# Side-chain edits to a nanobody against an HPt domain protein

A lone methionine sits among leucines and acidic residues in the largely helical site studied here. The target was an HPt (histidine phosphotransfer) domain-containing protein, and the binder was a nanobody. All structures and binding effects below were computed, not measured.

Target: MTDKPHLDEEALAELQDVMEDEFEVLIQTYLADSRTRLDSLRQNLEAGDADAFAKTAHSFKGSCINIGAPCLGALCMEAEQAGKAGNLDEAEPIVEAIEVEFSEVTTRLKSFGEST

Starting nanobody: QVQLVETGGGSVQAGDSLTLSCAASERLSDDTILGWYRQVPGKEREPVAALLVGSPVPNYADSVEGRFTISRDNAKNTMYLRMSSLKPEDTAVYYCAAIVLRGPGRYESYWGQGTQVTVSS

Predicted complex (target, then binder):
Amino acid sequence: MTDKPHLDEEALAELQDVMEDEFEVLIQTYLADSRTRLDSLRQNLEAGDADAFAKTAHSFKGSCINIGAPCLGALCMEAEQAGKAGNLDEAEPIVEAIEVEFSEVTTRLKSFGEST
Amino acid sequence: QVQLVETGGGSVQAGDSLTLSCAASERLSDDTILGWYRQVPGKEREPVAALLVGSPVPNYADSVEGRFTISRDNAKNTMYLRMSSLKPEDTAVYYCAAIVLRGPGRYESYWGQGTQVTVSS
């Protein structure tokens, strides 16, 4: 489940090398969007809204794949599957894992822009 | 190929407002990041504001947060930058750009020609 890397660092390094000032925009936009998606997942879980939960997890998974965050993407896929099954009792630990992994991804992406 | 056209630049006084427009020649995919950048002559171009077409969660540079607002009209394929409380430091050429991710490590970008904003004290 969590044996995937936090970031596809080779792919991100290639983007950083060629994107110049666009790279920071990419990272900041991803982080802002992801924060909103994570907050929505928590809200949907608390409301018991399995359909909204699954839809939010699906879109979050897509953005993780595009940025190169495979571990977080896999967790979002698990959340999507739980929501589609209407099984929100199992979703709480999945959302907790997403929160922890997103914190890790955030730290790594911010440091990535500062490293050489 | 996507073409982006900026309009709305001009000369104003400190404290005034302006709204810039960026019209796209075609509908942009949901995974497109639309952004505003600015460049003062002799300095590096810097990002100002951005959002994702499919999920328009704005992101702003610290220097403009609280004063500038990015928004989008999906029906018109047009992005806006509302600039209020303008300062002389905001004087620059403003560019709109679109970033399209094609998977990890792959992207395309498209840039407008730029529009001048001049803020006098």

Numbering is sequential along each chain, not by an antibody scheme. Each trial edited the parent, the best nanobody up to that point. At the start, CDR2 lay against target Gln28 to Thr36, CDR3 covered target Leu15 to Leu26 and reached Asn66, and framework Arg45 formed a salt bridge with target Asp21.

## Trial 1: Asn59Ser/Ile99Tyr

When Asn59Ser/Ile99Tyr was introduced, predicted binding declined sharply. In the parent, CDR2 Asn59 rested on target Gln28, and CDR3 Ile99 on target Met19 and Glu22. The variant could not be placed reliably, so neither edit could be singled out.

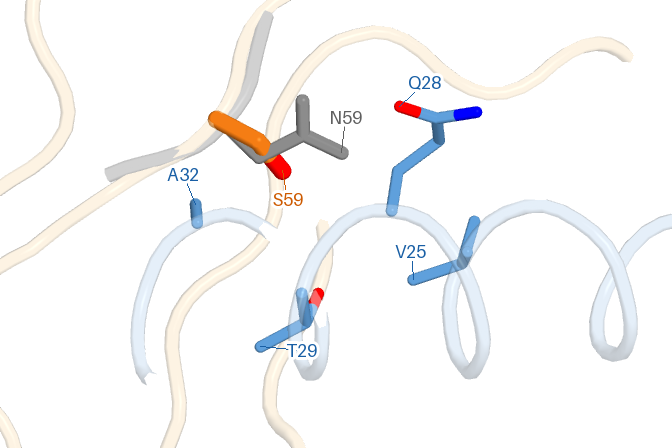
Asn59Ser overlaid on the parent's pose near target Gln28 and Thr29, with the old side chain gray, the new one orange and target residues blue. Throughout, dashed lines are the polar contacts of just the one model drawn; the discussion ignores those that don't recur across predictions.

## Trial 2: Pro104Thr

In a word, the forecast for Pro104Thr was worse, and by a wide margin. CDR3 Pro104 had only grazed target Asp8, Ala11, Ile65 and Asn66, yet its replacement left no dependable pose. Proline restricts the backbone, so it may have held the loop in shape.

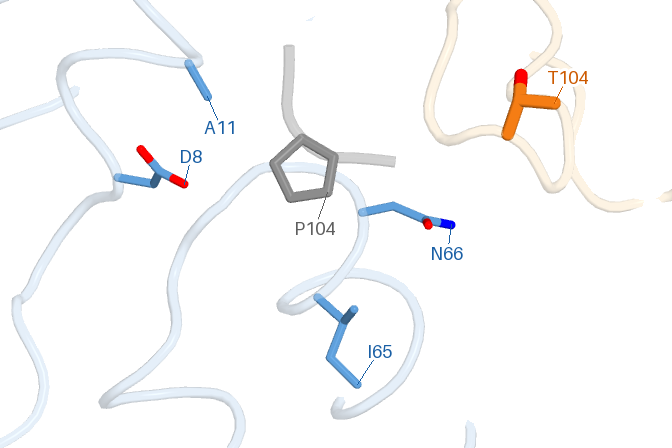
Pro104Thr overlaid on the parent's pose near target Asp8, Ala11, Ile65 and Asn66.

## Trial 3: Tyr107Thr

As a variant of the parent, Tyr107Thr was predicted to be a much weaker binder. CDR3 Tyr107 had lain against target Leu15, Val18 and Met19 and hydrogen-bonded to the Val18 backbone. The variant's placement was uncertain, but threonine was probably too short to do either job.

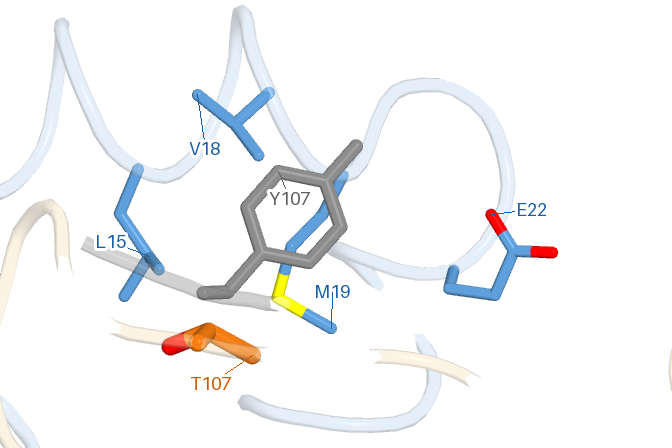
Tyr107Thr beside target Leu15, Val18 and Met19.

## Trial 4: Ile33Val/Leu52Phe

With Ile33Val/Leu52Phe, modelled binding improved. In CDR1, the smaller Val33 kept target Thr29 but gave up Leu26. In CDR2, Leu52 had skimmed target Thr29 and Asp33, whereas Phe52 packed against both and Tyr30. Binder Asp31 also gained a hydrogen bond to target Asn66. The ring plausibly filled spare room, though neither edit was tested alone. This variant became the parent.

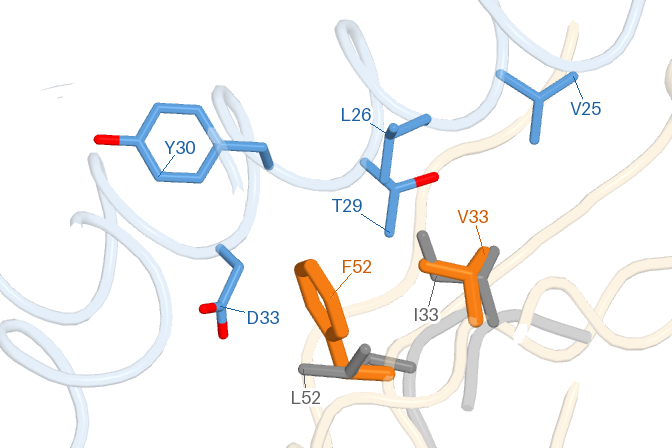
Ile33Val/Leu52Phe beside target Leu26, Thr29, Tyr30 and Asp33.

## Trial 5: Ile99Arg/Arg106Ser

Summed up briefly, the prediction for Ile99Arg/Arg106Ser was far worse. Arg99 kept isoleucine's contacts and added a salt bridge to target Glu22, while Ser106 lost a faint touch on target Leu15. Elsewhere, binder Val33 and Tyr37 lost packing, the Arg45 bridge broke, and binder Glu44 approached the like-charged target Asp21. One new ion pair apparently could not pay for a disturbed interface.

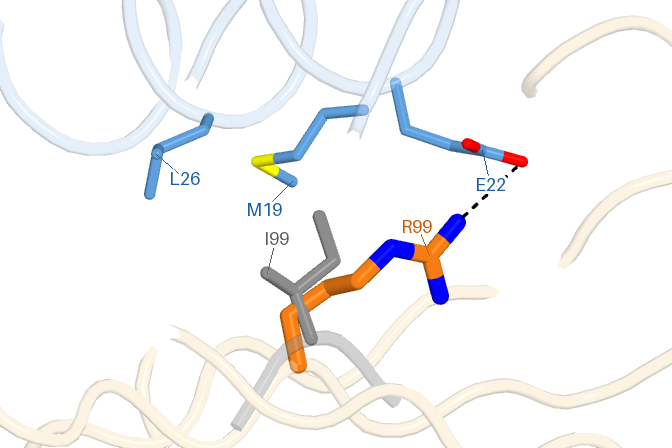
Ile99Arg beside target Met19, Glu22 and Leu26.

## Trial 6: Phe52Leu/Arg106Ser

The Phe52Leu/Arg106Ser variant was a weaker binder in the model. Leu52 held target Thr29 and Asp33 but no longer reached Tyr30, and Ser106, like arginine, just brushed target Leu15. Binder Asn59 gained a hydrogen bond to target Thr29. The decline suggested that the ring mattered, although the second edit clouded the comparison.

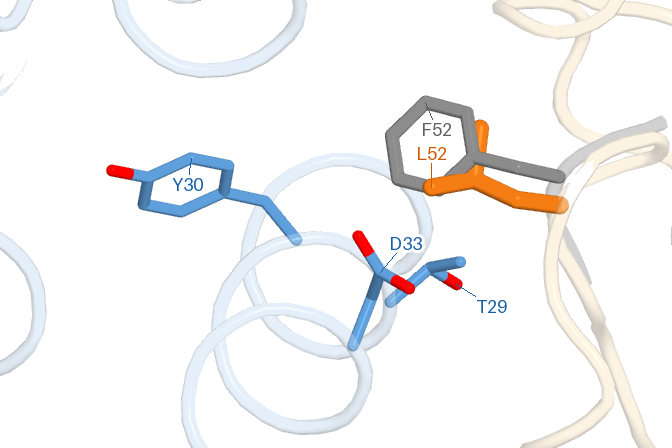
Phe52Leu beside target Thr29, Tyr30 and Asp33.

## Trial 7: Arg106Phe

When Arg106Phe entered the parent, predicted binding held roughly steady. Both side chains made only glancing contact with target Leu15, so the charge at this CDR3 position seemed dispensable. The parent was kept.

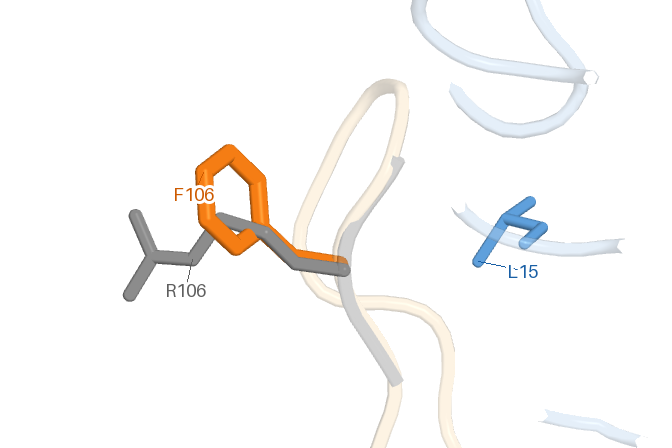
Arg106Phe near target Leu15.

## Trial 8: Tyr107His/Ser109Lys

For Tyr107His/Ser109Lys, the computed verdict was much worse. His107 retained tyrosine's packing but not its hydrogen bond to the target Val18 backbone. In CDR3, Lys109 replaced serine's hydrogen bond to target Glu22 with a salt bridge. Binder Arg45 switched from target Asp21 to Glu22, and binder Glu44 drew near Asp21, suggesting an unfavorable rearrangement of charges.

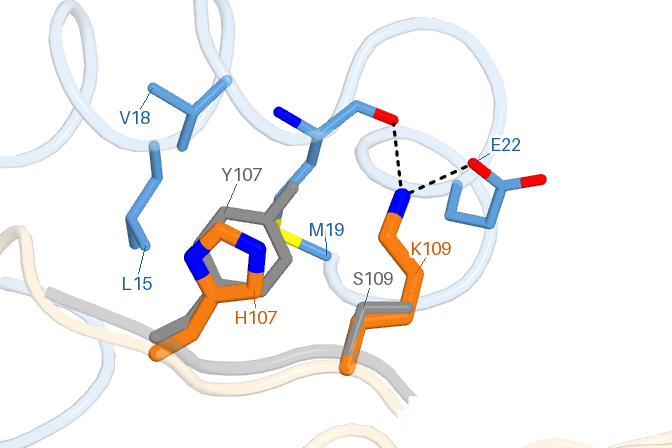
Tyr107His/Ser109Lys beside target Leu15, Val18, Met19 and Glu22.

## Trial 9: Ile99Tyr/Pro104Tyr

Relative to the parent, Ile99Tyr/Pro104Tyr was expected to bind far more weakly. No trustworthy pose emerged. Crowding at target Met19 and Glu22, or loss of the proline's rigidity, could each have been responsible.

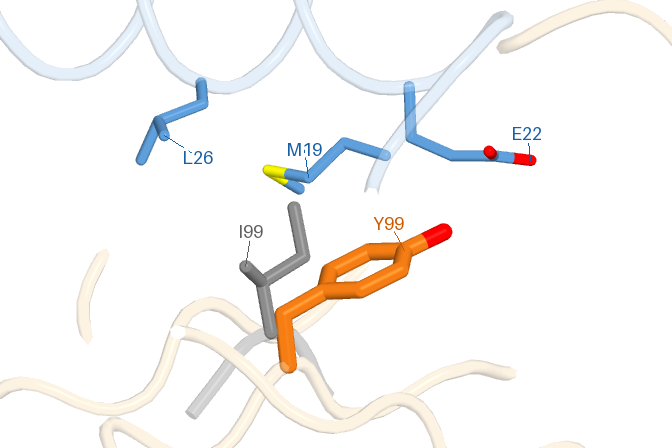
Ile99Tyr beside target Met19, Glu22 and Leu26.

## Trial 10: Ile99Arg

When Ile99Arg was introduced alone, predicted binding fell steeply. The model found no convincing pose. This edit was therefore enough to do harm without Arg106Ser. Although target Glu22 is acidic, the space beside it and Met19 seemed to suit a compact hydrophobic residue.

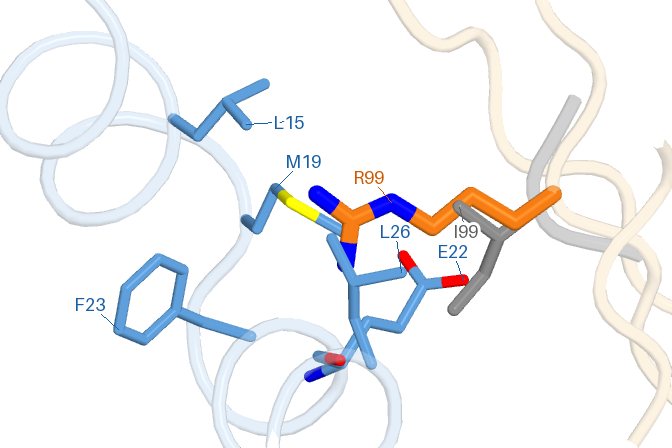
Ile99Arg overlaid on the parent's pose near target Met19, Glu22 and Leu26.

## Trial 11: Ala98Tyr/Tyr107Lys

In short, Ala98Tyr/Tyr107Lys was predicted to be far worse. The pair added bulk where CDR3 Ala98 had scarcely met target Glu22, and put a charge where Tyr107 had covered hydrophobic target residues. Without a reliable pose, their effects could not be separated.

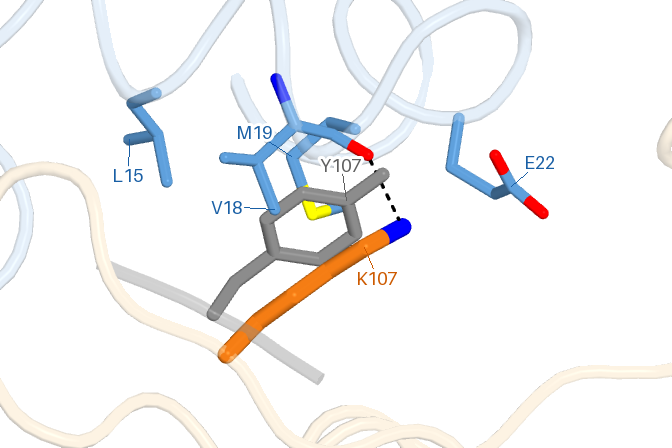
Tyr107Lys beside target Leu15, Val18 and Met19.

## Trial 12: Val57Ala/Pro58Ala

As a variant of the parent, Val57Ala/Pro58Ala was a stronger predicted binder. In CDR2, Ala57 kept target Ala32 and Asp33 but lost Thr36, while position 58 stayed in marginal contact with Ala32. These contacts did not explain the gain; perhaps the loop settled more easily. Both edits were carried forward.

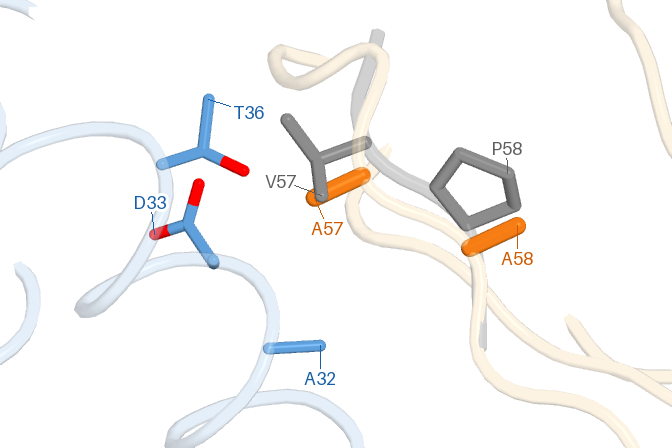
Val57Ala/Pro58Ala beside target Ala32, Asp33 and Thr36.

## Trial 13: Leu51Tyr/Tyr107Leu

With Leu51Tyr/Tyr107Leu, modelled binding dropped heavily. CDR2 position 51 remained at the fringe of target Thr29. Leu107 preserved tyrosine's packing but could not form its side-chain hydrogen bond. Again binder Val33 and Tyr37 lost their earlier contacts and the Arg45 bridge broke. Hydrophobicity alone may not have sufficed at 107, though Tyr51 could have contributed.

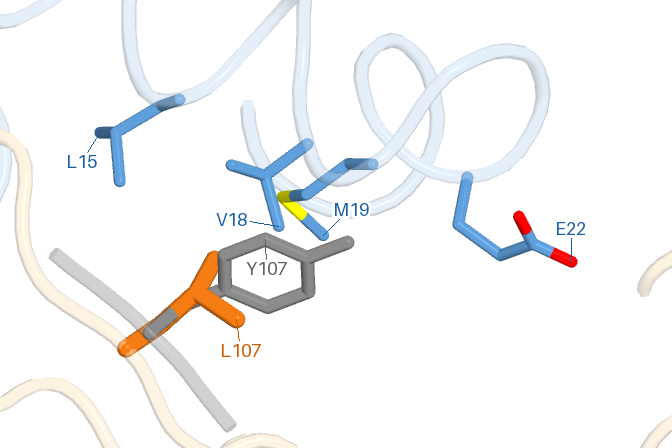
Tyr107Leu beside target Leu15, Val18 and Met19.

## Trial 14: Gly105Leu

In a word, the prediction for Gly105Leu was better. CDR3 Gly105 had hovered near target Ala11, Glu14 and Leu15. Leu105 nestled against target Asp8, Ala11, Leu12, Ile67 and Gly68, and its backbone hydrogen-bonded to that of Asn66. It apparently filled a largely hydrophobic recess that glycine had left empty.

Its neighbors adjusted too. Pro104 settled on target Ile65, while Tyr107 took over target Leu26 from Leu101 and moved its hydrogen bond to the Asn66 backbone. Binder Asp31 lost its bond to Asn66. This variant became the parent.

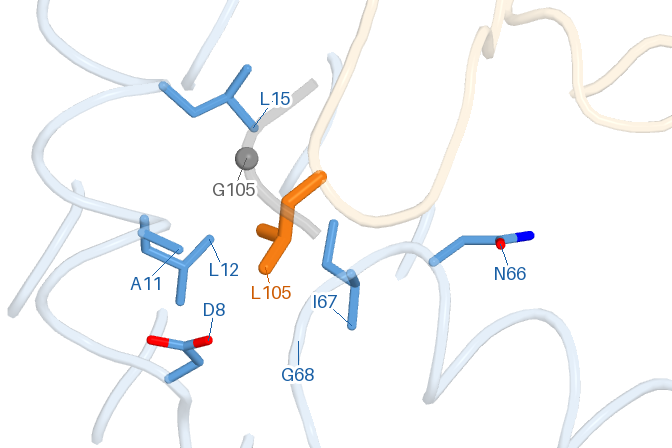
Gly105Leu among target Asp8, Ala11, Leu12, Asn66, Ile67 and Gly68.

## Trial 15: Ala58Val/Leu105Met

The Ala58Val/Leu105Met variant was predicted to bind about as well as the parent. Met105 kept the backbone bond and all of leucine's packing except target Asp8, suggesting that the recess accepted either hydrophobic chain. Val58 had no lasting target contact, and binder Asn59 lost a hydrogen bond to target Thr29. Neither edit was kept.

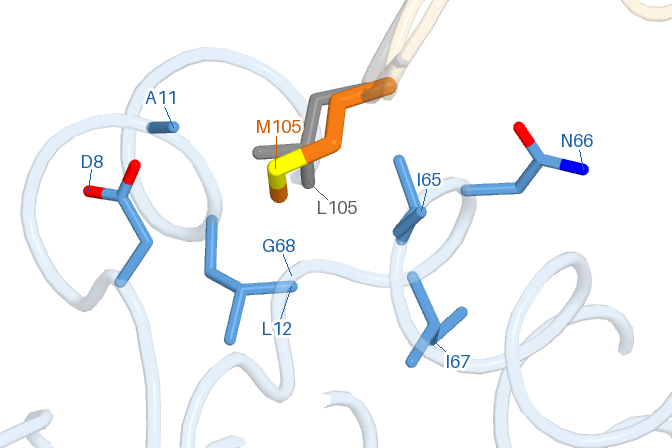
Leu105Met among target Ala11, Leu12, Ile67 and Gly68.

## Trial 16: Leu101Val/Tyr107Arg

When Leu101Val/Tyr107Arg was introduced, computed binding declined greatly. The shorter Val101 in CDR3 lost target Asn66. Arg107 reproduced tyrosine's contacts, but placed a charge against target Leu15, Met19 and Leu26. Pro104 also left target Ile65, and Leu105 lost its backbone bond, so either edit may have loosened the loop.

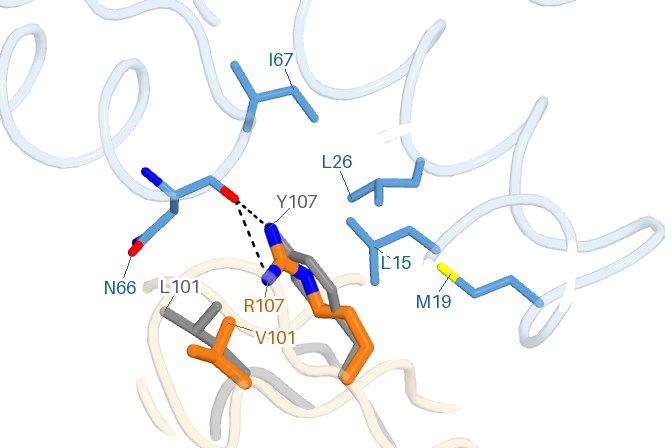
Leu101Val/Tyr107Arg beside target Leu15, Met19, Leu26 and Asn66.

## What the target wants from a binder

The best design came from trial 14 and carried Ile33Val/Leu52Phe/Val57Ala/Pro58Ala/Gly105Leu. It had a confidently modelled interface and was predicted to bind far better than the start.

Final nanobody: QVQLVETGGGSVQAGDSLTLSCAASERLSDDTVLGWYRQVPGKEREPVAALFVGSPAANYADSVEGRFTISRDNAKNTMYLRMSSLKPEDTAVYYCAAIVLRGPLRYESYWGQGTQVTVSS

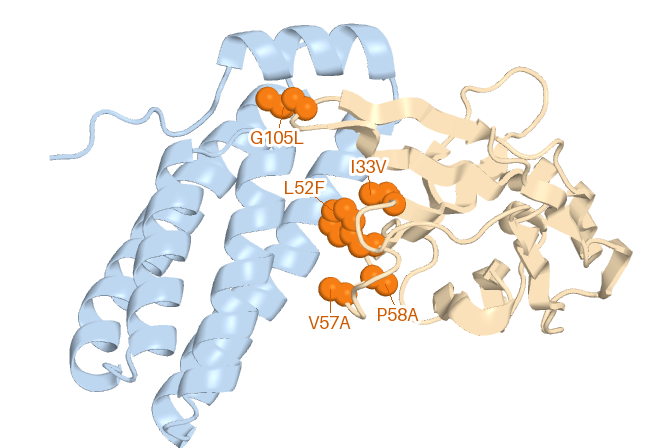
The final complex, with the target pale blue, the binder pale orange and the changed side chains as orange spheres.

In CDR3, the predictions favored leucine or methionine at 105, against target Ala11, Leu12 and Ile67, with proline kept at 104. They favored compact, hydrophobic Ile99 beside target Met19, and Tyr107, which combined packing with a hydrogen bond to the target backbone. In CDR2, they favored an aromatic ring at 52 near target Tyr30 and small residues at 57 and 58, though that evidence came from paired edits.

The favored designs also kept binder Arg45 paired with target Asp21, Ser109 bonded to target Glu22, and Ser55 bonded to target Asp33. The predictions argued against replacing Pro104 or Tyr107, enlarging position 99, or adding positive charges simply because target Glu22 was nearby.